Shaping a minibinder against the pyruvate synthase subunit PorC

The starting design is a 68-residue minibinder that lays its third strand alongside a strand of its target, pyruvate synthase subunit PorC from Bacillota, and rests its helix against a neighboring loop. The structures described here are predicted, and every verdict on binding is computed from them rather than measured.

Target sequence: MKSQFMFSGIGGQGAISIGELICTAAMKKGYVVTFAPSYGQEKRGGRTMCQMVVSEEMGSPIISEADLLLVMDERSLKDYEKQVKAGGYLIINSNMVEIKPERTDIHVIYVPANDIAHEIGNAKVANMVALGVAMKHLDFVDVDSVKAELKAVFTGSKERLIPINEAALDRGYQF

Starting binder: MKRRILIVIEELDDGRYKATIRGYEGDDDDDDDDDPVVYEYRAIGVKNEEEFAELVEELVEEIKKKMQ

Co-folded model of the target and the binder:
Amino acid sequence: MKSQFMFSGIGGQGAISIGELICTAAMKKGYVVTFAPSYGQEKRGGRTMCQMVVSEEMGSPIISEADLLLVMDERSLKDYEKQVKAGGYLIINSNMVEIKPERTDIHVIYVPANDIAHEIGNAKVANMVALGVAMKHLDFVDVDSVKAELKAVFTGSKERLIPINEAALDRGYQF
Amino acid sequence: MKRRILIVIEELDDGRYKATIRGYEGDDDDDDDDDPVVYEYRAIGVKNEEEFAELVEELVEEIKKKMQ
């Protein structure tokens, strides 16, 4: 088994954070995981992206094609759409992306992640909604494993944020 | 221009390893601690030292290519 995927957005949208979360969950299930974050050079609205490989055996951490791409903004779509392999998945945060992809050989999923997060009661969990949608198409990890990692990471005063992040993940997974 | 590659190796609770490899570029007159990260790779769950060494070599080479 080998899964190659990318999450991308603007700084503050939490694309790297959800990548770290799912990768740590996958590692705890016994997979070998590579994680390659990339940070924008601009001081304001800089691009963030992470490339991830989850596999049973160690392989190259460098990917040329993605089984799944999650984009939280329009620049990410423009920059990375071409890297989705034929038959792969492209998940688009429709609240932040008004343009349409040009690909016709992939599965495109539009999720209004910001609207759903607002309905749940916290606009800051849009990234967790998007992660939930992505997880429907990533078969190495389940929702319970990611929830366990949330509880491990959100400690002390942050423990109060666990329920709303779990709700966001569930809502995305059921989308 | 000064270029550095930082390698951090951590043993995990279950005896597996995590490797973090970062590439930095900065001015010669700057404090190294403030140099911007240009590229970063993490490999998690590596089981033995030989696979780890091969991974580190591959990642360092990729960082060198991207920092040119």

With residues numbered along each chain, the binder's R42 and I44 form backbone hydrogen bonds with the target's F35 and V33. Beside them, the binder's E40 and Y41 lie against target P37 and A36, while R16 hydrogen-bonds to the backbone of target M27. The binder's helix covers the target loop from M58 to I62. Each step makes one replacement in the running best and is judged against it.

The first step, R42→D in the binder's third strand, is predicted to weaken binding. Arginine forms a salt bridge with the target's E20 and leans on F35. With aspartate, the binder can no longer be placed with confidence, plausibly because a short, negative side chain now faces a negative glutamate. The starting design remains the running best.

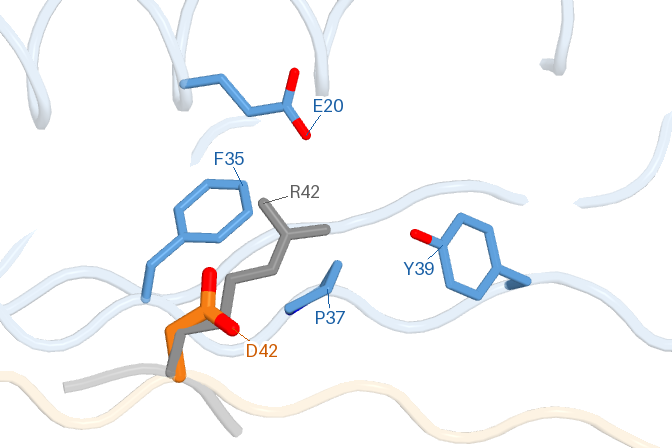
R42→D laid onto the earlier pose near target E20, F35, P37 and Y39, with the old side chain gray, the new one orange and the target's residues blue. Here and below, any dashes link polar atoms that lie close in one sampled model; the text goes by what most predictions agree on, which may be fewer bonds.

Next door, Y41→L leaves predicted binding about the same. Tyrosine reaches the target's A36 and I62, whereas leucine keeps only A36. The ring's reach to I62 seems to add little, and the replacement is not adopted.

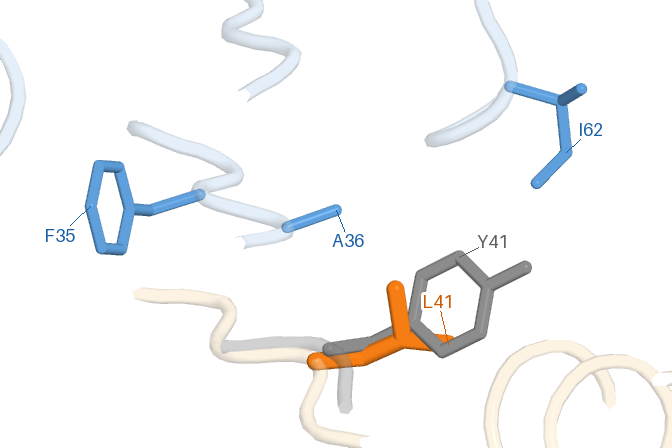
Y41→L beside target F35, A36 and I62.

Y41→V also makes no real difference to predicted binding. The smaller valine only grazes the target's F35, A36 and P61, which suggests that this position tolerates hydrophobic side chains of quite different sizes. Tyrosine stays.

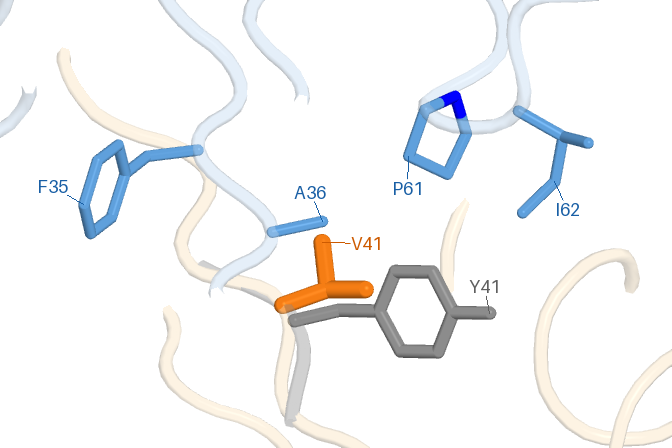
Y41→V with target F35, A36, P61 and I62.

With R42→E, binding is predicted to weaken. Glutamate is longer than aspartate but just as negative, and again no reliable pose emerges. Both acids give up the salt bridge to target E20, so charge is the likely problem, though losing arginine's long reach along F35 may matter too. Arginine is retained.

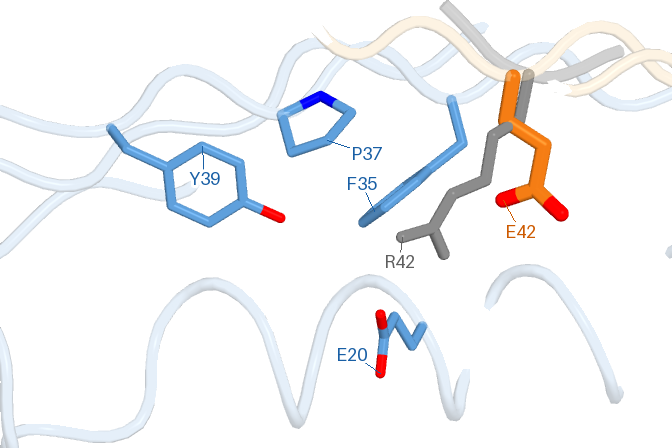
R42→E laid onto the earlier pose near target E20, F35, P37 and Y39.

K66→L, near the end of the binder's helix, is predicted to strengthen binding. Neither lysine nor leucine touches the target consistently, so the contacts do not explain the gain. Leucine might steady the binder's own fold, but that is a guess. This variant becomes the running best.

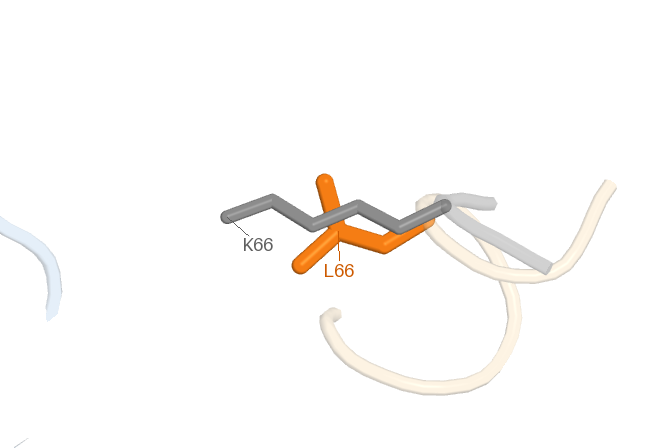
K66→L, with no target residue close enough to be drawn.

At the other end of the helix, E51→L is expected to weaken binding. Both side chains rest against the target's M58, so the contacts offer no clear reason. Although leucine looks like a natural partner for methionine, the extra hydrophobicity does not pay here, and glutamate stays.

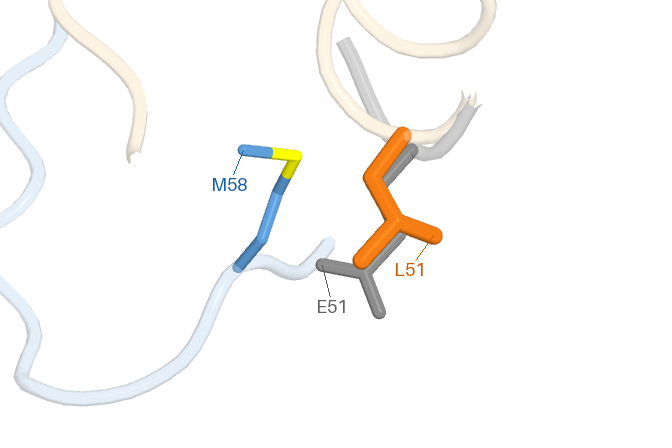
E51→L next to target M58.

G45→D, in the third strand, is predicted to weaken binding sharply. Glycine brushes the target's Y31 and V32, and with aspartate the binder's position becomes uncertain. There may be no room for a charged side chain, or the backbone may need a conformation that glycine adopts most easily. The replacement is dropped.

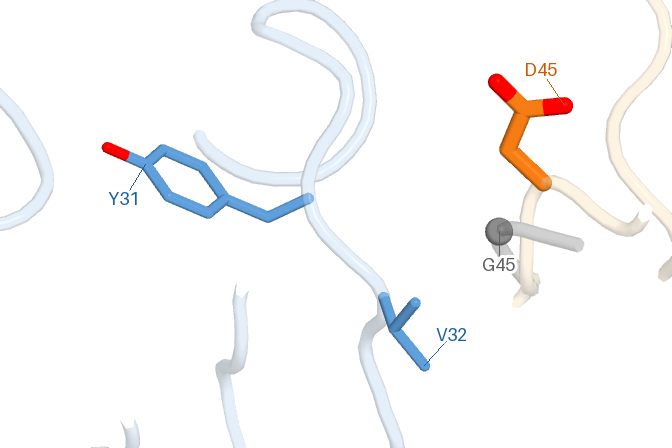
G45→D laid onto the earlier pose near target Y31 and V32.

I44→M brings a large predicted gain in binding. Isoleucine sits against the target's M27 and makes backbone hydrogen bonds with V33. Methionine preserves these interactions and also nestles against V33. Elsewhere, binder L12 now meets target M27, while binder E58 loses its hydrogen bond to target S60. A longer side chain without a branch next to the backbone probably fits this hydrophobic patch better. M44 joins L66 in the running best.

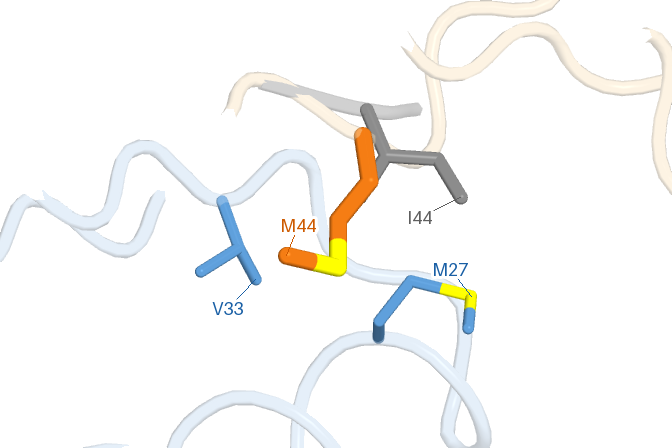
I44→M with target M27 and V33.

E62→D, in the helix, is predicted to weaken binding greatly. Glutamate lies against the target's I62, while aspartate, one carbon shorter, only skims P61 and I62. Binder M44 picks up a contact with target C23, evidently without compensating. Since the charge is unchanged, length or aspartate's poorer fit in helices may be responsible. Glutamate is kept.

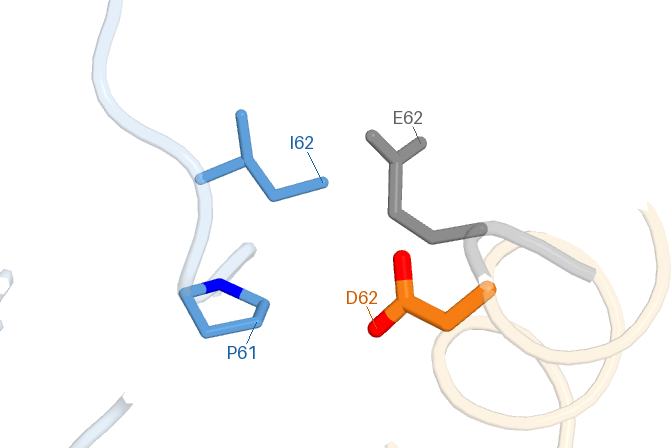
E62→D near target P61 and I62.

Back on the third strand, A43→L is predicted to strengthen binding. Alanine lightly touches the target's V33 and T34, and leucine extends that light touch to V32. The firmer changes are nearby, where binder Y41 settles against target T34 and binder L59 against target I62. The added bulk may help by adjusting how its neighbors sit. L43 is carried into the running best.

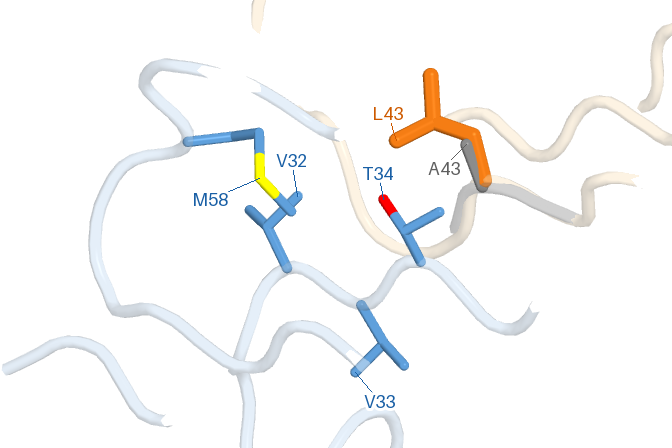
A43→L with target V32, V33, T34 and M58.

Predicted binding holds steady with E58→I. Either side chain rests on the target's P61, suggesting that this helix position needs some carbon surface but no particular charge. Binder R16 loses its contact with target G30 at no apparent cost. The running best is unchanged.

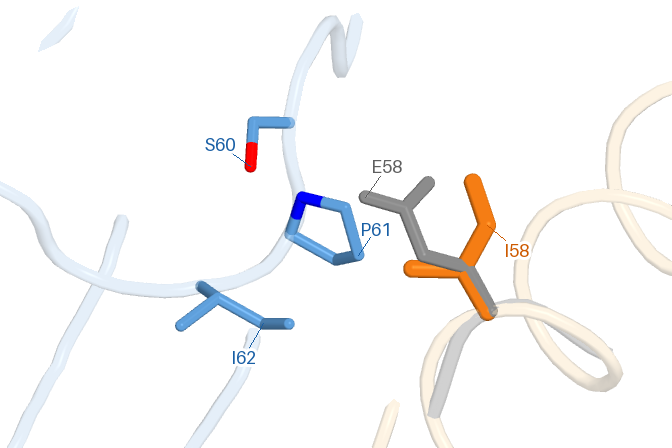
E58→I beside target S60, P61 and I62.

E62→D, now tried with L43 in place, is again predicted to weaken binding severely. This time aspartate does stay against the target's I62, so loss of that contact cannot account for both results. Binder R16 instead loses its contact with target G30 and its hydrogen bond to the backbone of Y31. The shorter residue may subtly disturb the helix or the whole pose, but the contacts leave the cause open. E62 stays.

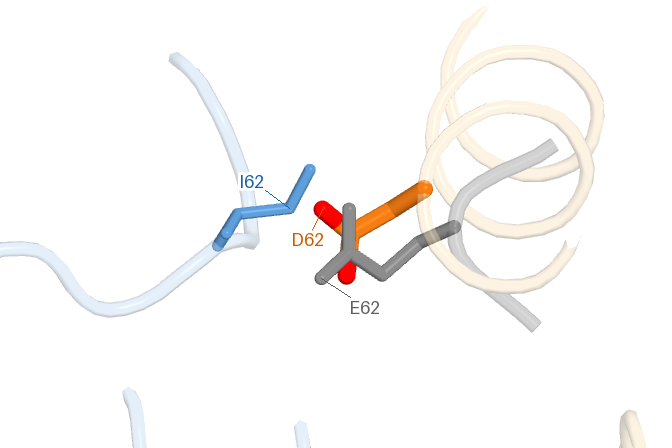
E62→D next to target I62.

I5→V, in the binder's first strand, has no appreciable effect on predicted binding. Neither residue makes lasting contact with the target, and both suit a strand. The replacement is left out.

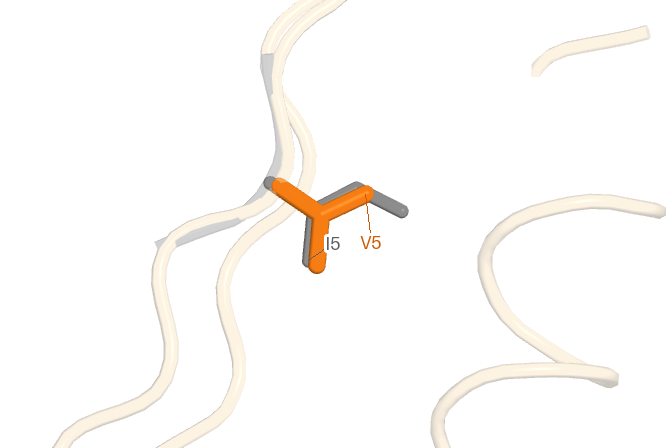
I5→V, with no target residue near enough to be shown.

M44→L leaves binding essentially level in the prediction. Leucine reproduces methionine's contacts with the target's M27 and V33, backbone hydrogen bonds included, though binder R16 slips away from target G30. Sulfur therefore seems unnecessary. Unlike isoleucine, both residues lack a branch at the first side-chain carbon, which may be what this patch prefers. Methionine remains.

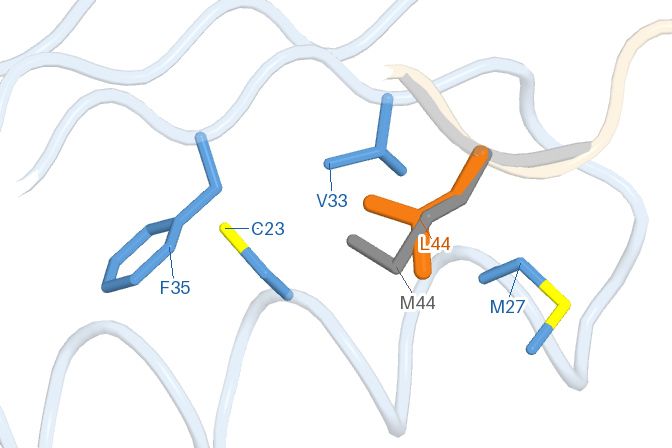
M44→L with target C23, M27, V33 and F35.

L59→F, in the helix, is predicted to weaken binding. Leucine sits against the target's P61 and I62, whereas phenylalanine keeps P61 and trades I62 for T34. Binder Y41 loses T34, binder L55 shifts from target M58 and P61 to G59, and binder E51 regains a contact with target M58. The ring appears to crowd its neighbors out of their positions, and leucine is kept.

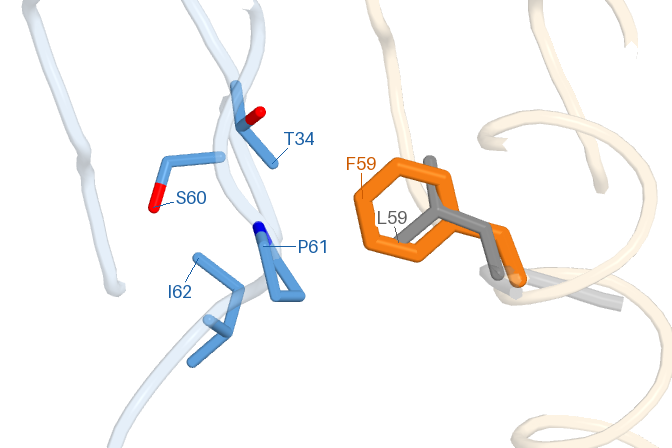
L59→F among target T34, S60, P61 and I62.

The best design overall carries K66→L, I44→M and A43→L. It is predicted to bind far more strongly than the starting design, with a confidently modelled interface.

Final binder: MKRRILIVIEELDDGRYKATIRGYEGDDDDDDDDDPVVYEYRLMGVKNEEEFAELVEELVEEIKKLMQ

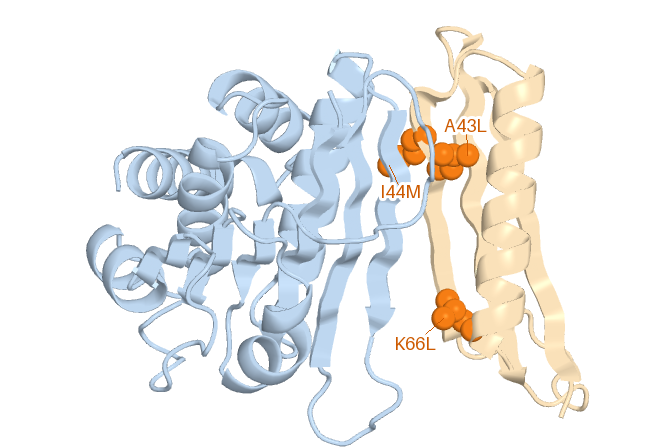
The final complex, with the target pale blue, the binder pale orange and the side chains that differ from the start shown as orange spheres.

For this target, the predictions favor a binder strand paired with the target's V33 and F35. That strand does best with arginine at 42 facing target E20, methionine or leucine at 44 against target M27 and V33, leucine rather than alanine at 43, and glycine at 45. Binder L12 and R16 add support around target M27. On the helix, the favored residues are leucine at 59 and glutamate at 62, over the target's P61 and I62, with L55 alongside and leucine at 66 helping for unclear reasons. Binder positions 41 and 58 are more forgiving. The predictions argue against acids at 42, aspartate at 45 or 62, leucine at 51 and a bulky phenylalanine at 59.